Target, an HTH cro/C1-type domain-containing protein: MITRPSYLDVFCRRLKQARQAKGLSQKQLGIAAGIDEFVASTRINRYEKGVHEANIQIAQHLATVLGVPLAYLYTEDDELAELMLIFLVLAKPGRGEVMNVARRQRSE

Starting nanobody: QVQLVESGGGLVQAGGSLRLSCAASGRTSSIYAMGWYRQAPGKQRELVAAITSDGGTKYGDFVKGRFTISRGNAKNTVYLQMNSLSVEDTAVYYCAAITFDYGLDLMEHPILYQYWGQGTQVTVSS

Backbone model:
Amino acid sequence: MITRPSYLDVFCRRLKQARQAKGLSQKQLGIAAGIDEFVASTRINRYEKGVHEANIQIAQHLATVLGVPLAYLYTEDDELAELMLIFLVLAKPGRGEVMNVARRQRSE
Amino acid sequence: QVQLVESGGGLVQAGGSLRLSCAASGRTSSIYAMGWYRQAPGKQRELVAAITSDGGTKYGDFVKGRFTISRGNAKNTVYLQMNSLSVEDTAVYYCAAITFDYGLDLMEHPILYQYWGQGTQVTVSS
Repeated sequence: MITRPSYLDVFCRRLKQARQAKGLSQKQLGIAAGIDEFVASTRINRYEKGVHEANIQIAQHLATVLGVPLAYLYTEDDELAELMLIFLVLAKPGRGEVMNVARRQRSE
Repeated sequence: QVQLVESGGGLVQAGGSLRLSCAASGRTSSIYAMGWYRQAPGKQRELVAAITSDGGTKYGDFVKGRFTISRGNAKNTVYLQMNSLSVEDTAVYYCAAITFDYGLDLMEHPILYQYWGQGTQVTVSS
């Protein structure tokens, strides 16, 4: 087993989860993100396994295809990452309620 | 970590019935809801049915009363009884699980499901 930085472990896990939720194969994701069709499957597999690290431009393309914020792919705090996904799917009134509750909390 | 394993898929004639099973293993005490999604070639993954730990259920509009989701005795297993099948029901059926207590409306958003199975093929012949 290769020991990886924590942000890379997070990226691998969130990339795979988002791809599965979107219903895309590794090849389909890679092609949609602009990777050459002949290497798309291999490239995405290597990103998901942590063998290769995606540069920020590639990570942005992947996030766009998957419909998630780029920051989500790198958010180590699972609770914060979940909040990002909830916020993403909420309509404006629901988002407003989340913000209202959050703004009234104490920071201590 | 939770693992989900689907079973019960196969070939069935139109008008027939099929029962899918999904068994969860691992840290199953944290599962709030389980559900079924399906995906036909070239189509997006869509909600079939979801069931919460307290027995609340949500169905995709296309189900129209034909399918029923239920939990097994240990609550680590869910079933999908599919009746009156038509060729349009041909797809890979995926089990999925959520570990937080979301409202039923959010069950239709696949990005909120933390765990997915490998899928089981259902093929309906005319």

Numbering runs sequentially along each chain, not by an antibody scheme. All structures and outcomes here were computed rather than measured.

The site was mostly helical, taking in target Gln17 to Gly23, Val68 and Glu82 to Leu90. In the binder's CDR3, Pro110, Ile111 and Leu112 covered a nonpolar patch, flanked by Phe100, Tyr102 and His109. Binder framework residues Gln39, Arg45 and Trp116 met the target around Gln20, Ala21 and Gly23.

## Variant 1

Once binder Tyr32 was changed to Lys and Asp54 to Arg, the nanobody was predicted to bind more tightly. Neither position, in CDR1 and CDR2 respectively, had a stable target contact before or after. The added positive charge may have mattered, but the contacts offered no explanation. This variant became the incumbent, the design to beat.

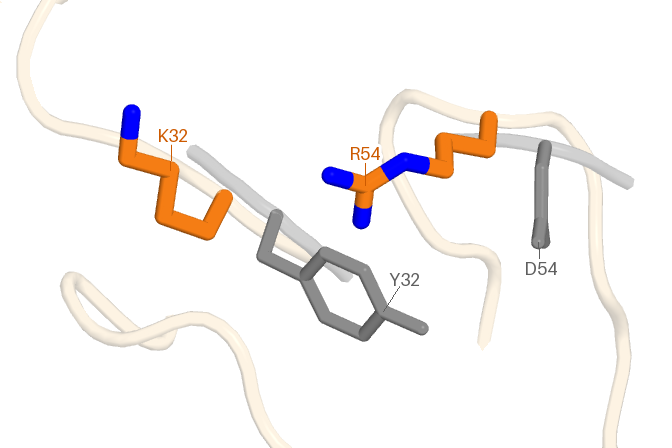
Tyr32 to Lys and Asp54 to Arg, old side chains gray and new ones orange, with no target residue (otherwise blue) near enough to draw. These views use one predicted model apiece and draw its polar contacts as dashes; the text follows the consensus of the predictions, so the two can differ.

## Variant 2

Changing binder Ile111 to Val seemed to hurt predicted binding. Isoleucine had touched target Ala18, Val68 and Leu85, whereas valine, one carbon smaller, reached only Leu85 and probably left the patch underfilled. The incumbent stayed.

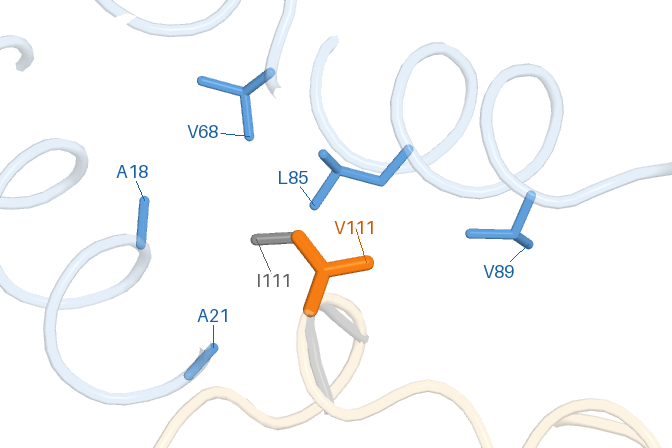
Ile111 to Val among target Ala18, Ala21, Val68, Leu85 and Val89.

## Variant 3

The takeaway for binder Tyr102 to Arg, Leu106 to Val and Pro110 to Arg was that predicted binding deteriorated sharply. Tyrosine had hydrogen-bonded to target Glu82, leucine had grazed Val89, and proline had rested on Ala21. The variant could not be placed reliably, so its new contacts were unknown, and it was dropped.

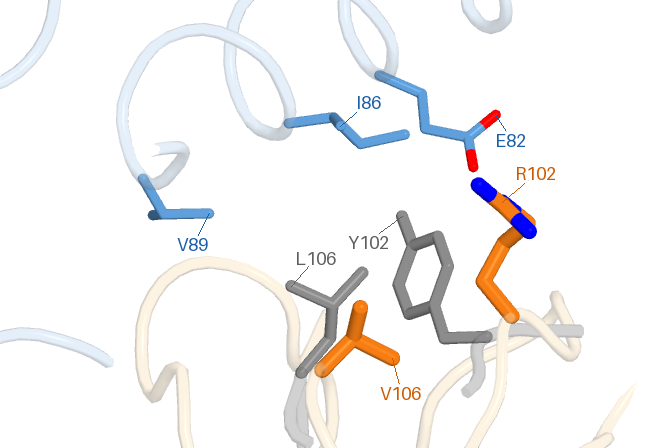
Tyr102 to Arg and Leu106 to Val, overlaid on the incumbent's pose near target Glu82, Ile86 and Val89.

## Variant 4

With binder Leu106 to Ile and Pro110 to Phe, predicted affinity fell steeply, and no dependable pose emerged. A phenyl ring may have been too bulky where proline had met target Ala21, although the edit beside target Val89 could also have contributed. Neither was kept.

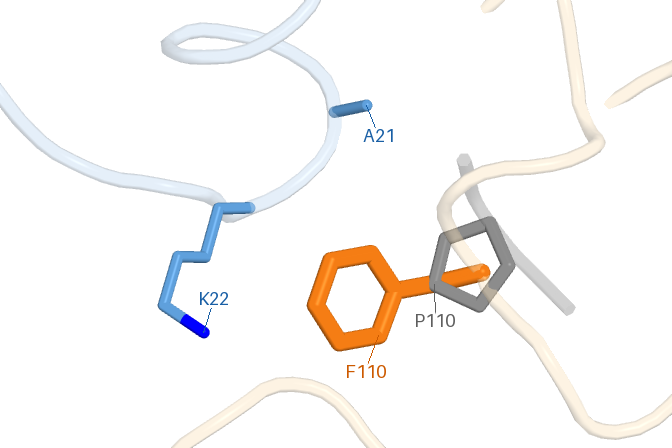
Pro110 to Phe beside target Ala21 and Lys22.

## Variant 5

The bottom line on binder Ile111 to Val with Leu112 to Tyr was much poorer predicted binding. Leucine had lain against target Leu85 and Ile86, a nonpolar surface that may not suit a larger, hydroxyl-bearing ring. The new pose was uncertain, but the loss exceeded that from valine alone, implicating tyrosine. The incumbent stood.

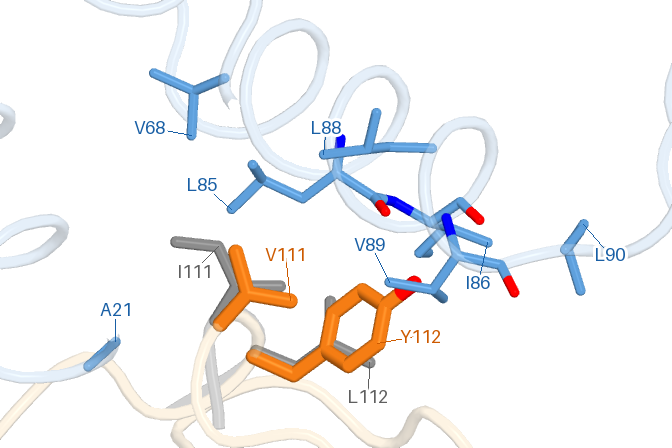
Ile111 to Val and Leu112 to Tyr, overlaid on the incumbent's pose near target Val68, Leu85 and Ile86.

## Variant 6

Binder Pro110 to Trp with Gln114 to Asn gave a large predicted affinity loss. Proline had sat on target Ala21 and glutamine had brushed Gln17, but the variant had no trustworthy placement. Bulk at 110 was again a suspect, though not isolated. Both edits were discarded.

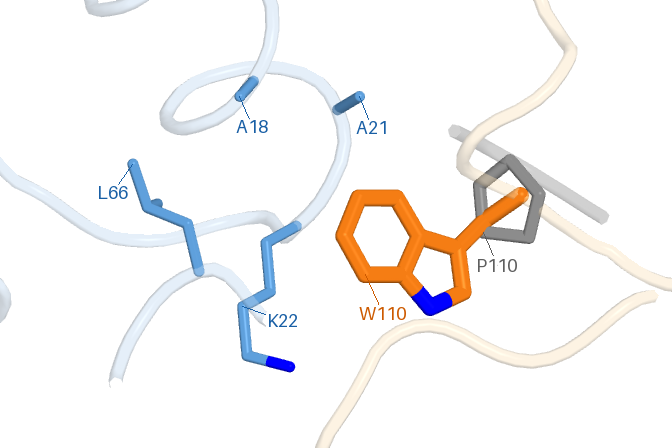
Pro110 to Trp near target Ala18, Ala21, Lys22 and Leu66.

## Variant 7

Once binder Ile111 was changed to Leu, the nanobody was predicted to bind more loosely. Leucine held target Ala18 and Val68 but lost Leu85, the reverse of valine. Spanning all three apparently depended on isoleucine's branching as well as its size. Ile111 remained.

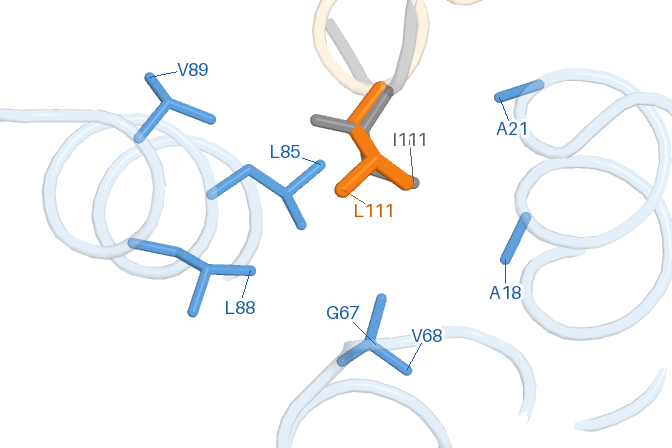
Ile111 to Leu among target Ala18, Val68, Leu85 and their neighbours.

## Variant 8

Changing binder Phe100 to Lys, Leu106 to Met and Tyr113 to Ser seemed to do little to predicted binding. Lysine formed a salt bridge with target Glu82, and methionine reached Ile86, Val89 and Leu90. However, serine lost the backbone hydrogen bond to target Gln17, and binder Arg45, Ile111 and Leu112 each gave up a packing partner, though Ile111 gained target Ala21. Gains and losses may have cancelled, and the incumbent stayed.

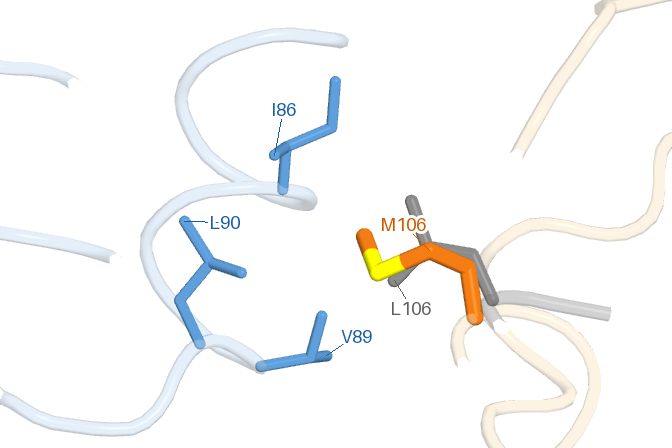
Leu106 to Met beside target Ile86, Val89 and Leu90.

## Variant 9

For binder Leu112 to Ala with Tyr113 to Arg, the takeaway was a severe deterioration in predicted binding. No reliable complex was obtained. Alanine was probably too short to replace leucine against target Leu85 and Ile86, while arginine may have disturbed the backbone bond to Gln17. Neither edit was retained.

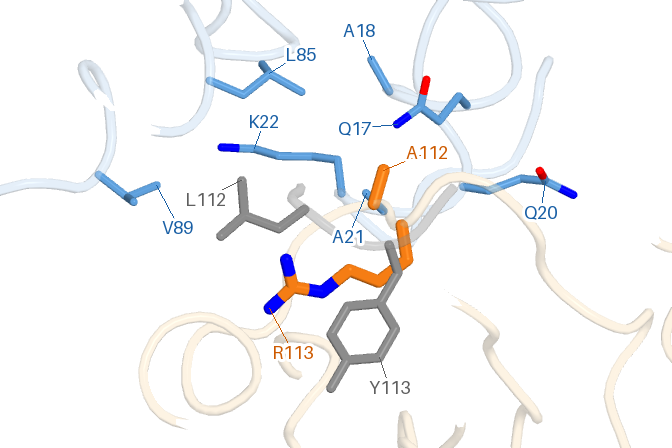
Leu112 to Ala and Tyr113 to Arg, overlaid on the incumbent's pose near target Gln17, Ala21 and Leu85.

## Variant 10

With binder Phe100 to His, Tyr102 to Asn and Ile111 to Ser, computed affinity dropped far below the incumbent's. Both rings that had leaned on target Glu82 were replaced, and small, polar serine seemed a poor match for the nonpolar patch. Without a credible pose, the cause stayed unresolved. The variant was set aside.

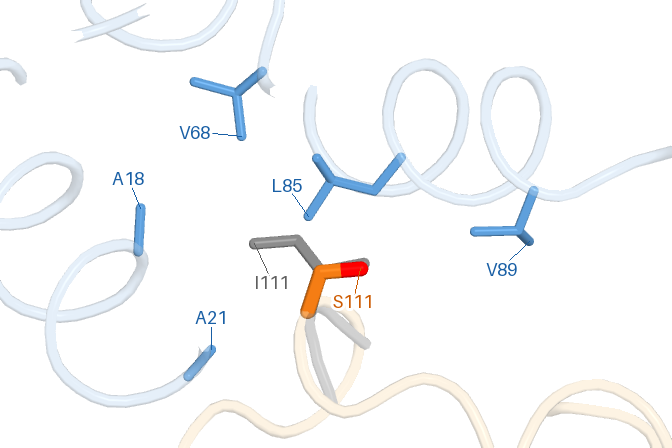
Ile111 to Ser among target Ala18, Val68 and Leu85.

## Variant 11

The verdict on binder Tyr113 to Trp was essentially unchanged predicted binding. Both residues hydrogen-bonded to target Gln17 through the backbone, which probably explained why exchanging rings mattered so little. The incumbent kept tyrosine.

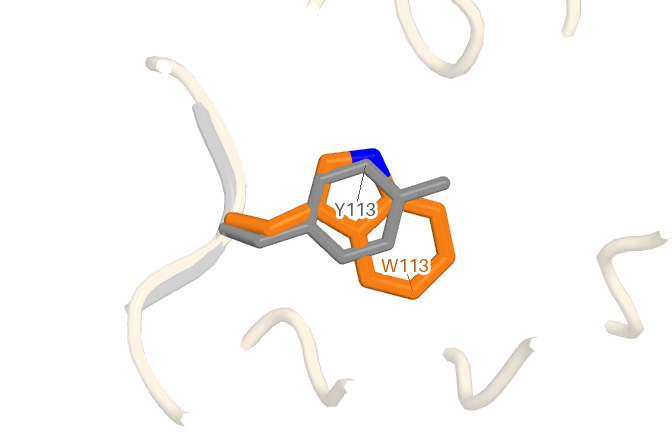
Tyr113 to Trp, with no target residue close enough to draw.

## Variant 12

Binder Tyr102 to Met gave a predicted affinity gain. Tyrosine had hydrogen-bonded to target Glu82 and pressed against both it and Ile86, while methionine only skimmed Ile86. The reduced contact did not explain the gain, but the hydrogen bond was evidently dispensable. This variant became the incumbent.

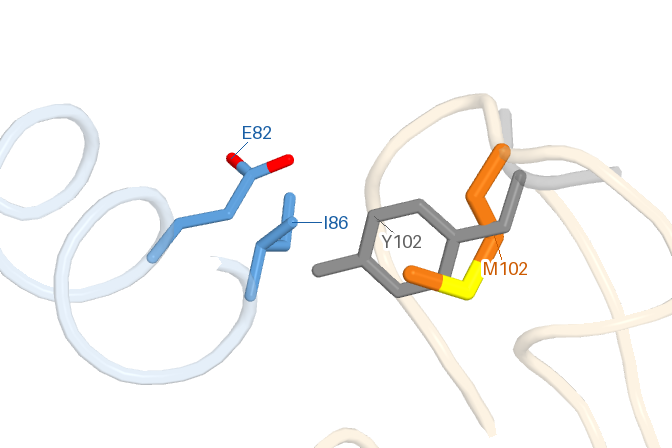
Tyr102 to Met beside target Glu82 and Ile86.

## Variant 13

Once binder Phe100 went to Met, Met102 to Lys and Ile111 to Gln, modelled binding was far looser and the pose indeterminate. A polar amide facing target Ala18, Val68 and Leu85 was a plausible cause, though inseparable from the edits near Glu82 and Ile86. None was carried forward.

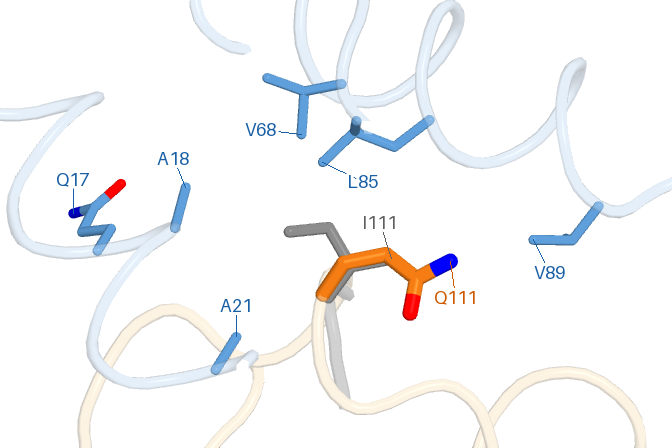
Ile111 to Gln near target Gln17, Ala18, Val68 and Leu85.

## Variant 14

Changing binder Asp101 to Lys, Pro110 to Ile and Ile111 to Leu seemed to hurt predicted binding badly, leaving no convincing pose. Leucine alone had cost less in an earlier incumbent. That suggested further harm from replacing the proline on target Ala21, or from reversing the charge at 101, which had lacked a lasting target contact. The incumbent held.

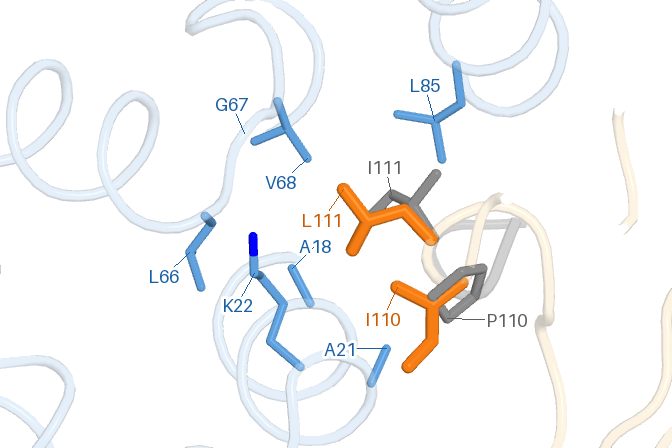
Ile111 to Leu and Pro110 to Ile near target Ala18, Ala21, Val68 and Leu85.

## Variant 15

The takeaway for binder His109 to Lys was that predicted binding deteriorated greatly. Lysine still touched target Val89, and binder Gln114 even gained a hydrogen bond to target Glu82, so the contacts did not account for the loss. A charged chain may suit that nonpolar neighbour less than a ring does. His109 stayed.

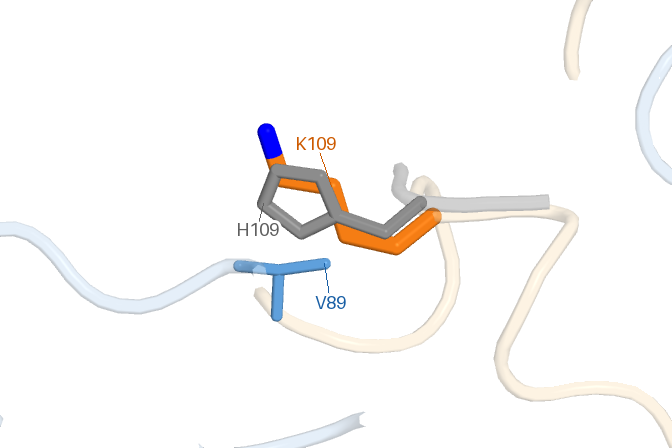
His109 to Lys beside target Val89.

## Variant 16

With binder Met102 to Thr, Met107 to Leu and Gln114 to Ile, predicted affinity rose. Isoleucine settled against target Gln17, which glutamine had only brushed, and binder Phe100 gained contact with target Ile86. Neither Thr102 nor Leu107 engaged the target consistently. The extra packing may have helped, but no single edit could be credited. All three entered the incumbent.

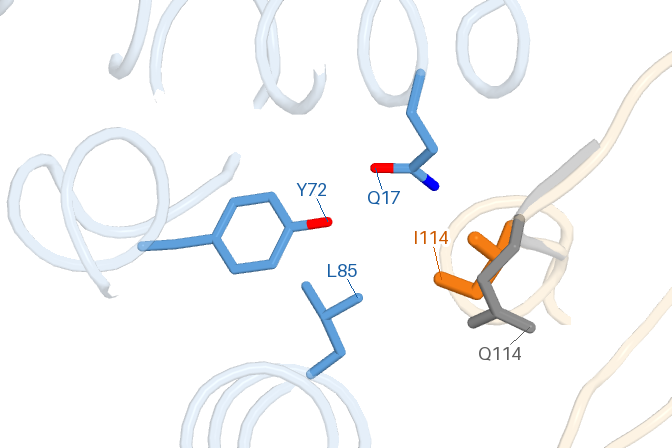
Gln114 to Ile near target Gln17, Tyr72 and Leu85.

## Variant 17

The bottom line on binder Pro110 to Val was poorer predicted binding. Valine still met target Ala21, but binder Ile111 and Tyr113 lost their backbone hydrogen bonds to target Gln17, and Ile111 lost target Leu85. Proline's rigid ring probably held the loop in shape. The edit was rejected.

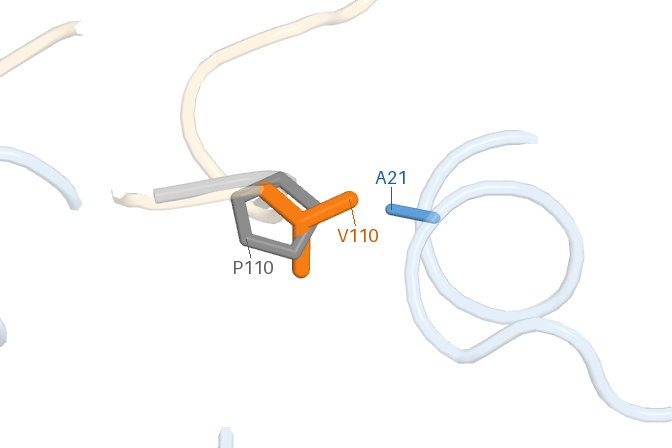
Pro110 to Val beside target Ala21.

## Final design

Variant 16 was the best overall, with predicted binding far better than the start's. It carried Tyr32 to Lys, Asp54 to Arg, Tyr102 to Thr, Met107 to Leu and Gln114 to Ile.

Final sequence: QVQLVESGGGLVQAGGSLRLSCAASGRTSSIKAMGWYRQAPGKQRELVAAITSRGGTKYGDFVKGRFTISRGNAKNTVYLQMNSLSVEDTAVYYCAAITFDTGLDLLEHPILYIYWGQGTQVTVSS

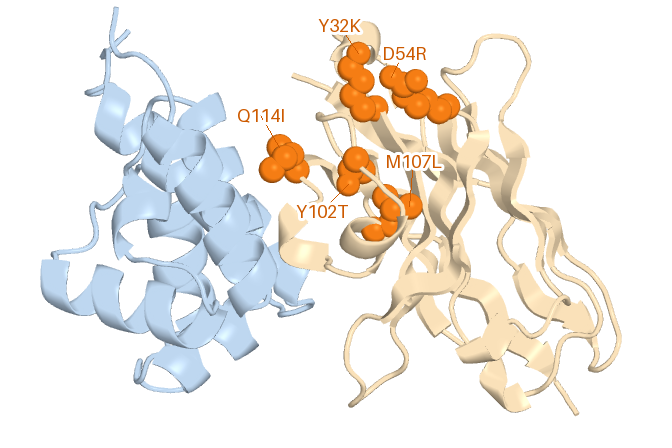
The final complex, target pale blue and binder pale orange, with side chains that differ from the start as orange spheres.

## What the target wants

The predictions favored a closely fitted nonpolar CDR3 core: rigid Pro110 on target Ala21, branched Ile111 spanning target Ala18, Val68 and Leu85, and Leu112 on target Leu85 and Ile86. Around it, they preferred binder His109 to lysine against target Val89. The best design also kept backbone hydrogen bonds from binder 111 and 113 to target Gln17, bonds from framework Gln39 and Arg45 to the target backbone, and Trp116 against target Gln20 and Ala21.

The binder's periphery allowed more variety. Position 113 accepted tyrosine or tryptophan, and 102 needed no bond to target Glu82. Nonpolar Ile114 and positively charged Lys32 and Arg54 were favored, though only within combined edits.

The predictions argued against shortening or rebranching binder Ile111, replacing Pro110, or putting lysine at 109. On the weaker evidence of combined edits, they also disfavored polar residues at 111 and much smaller or larger ones at 112.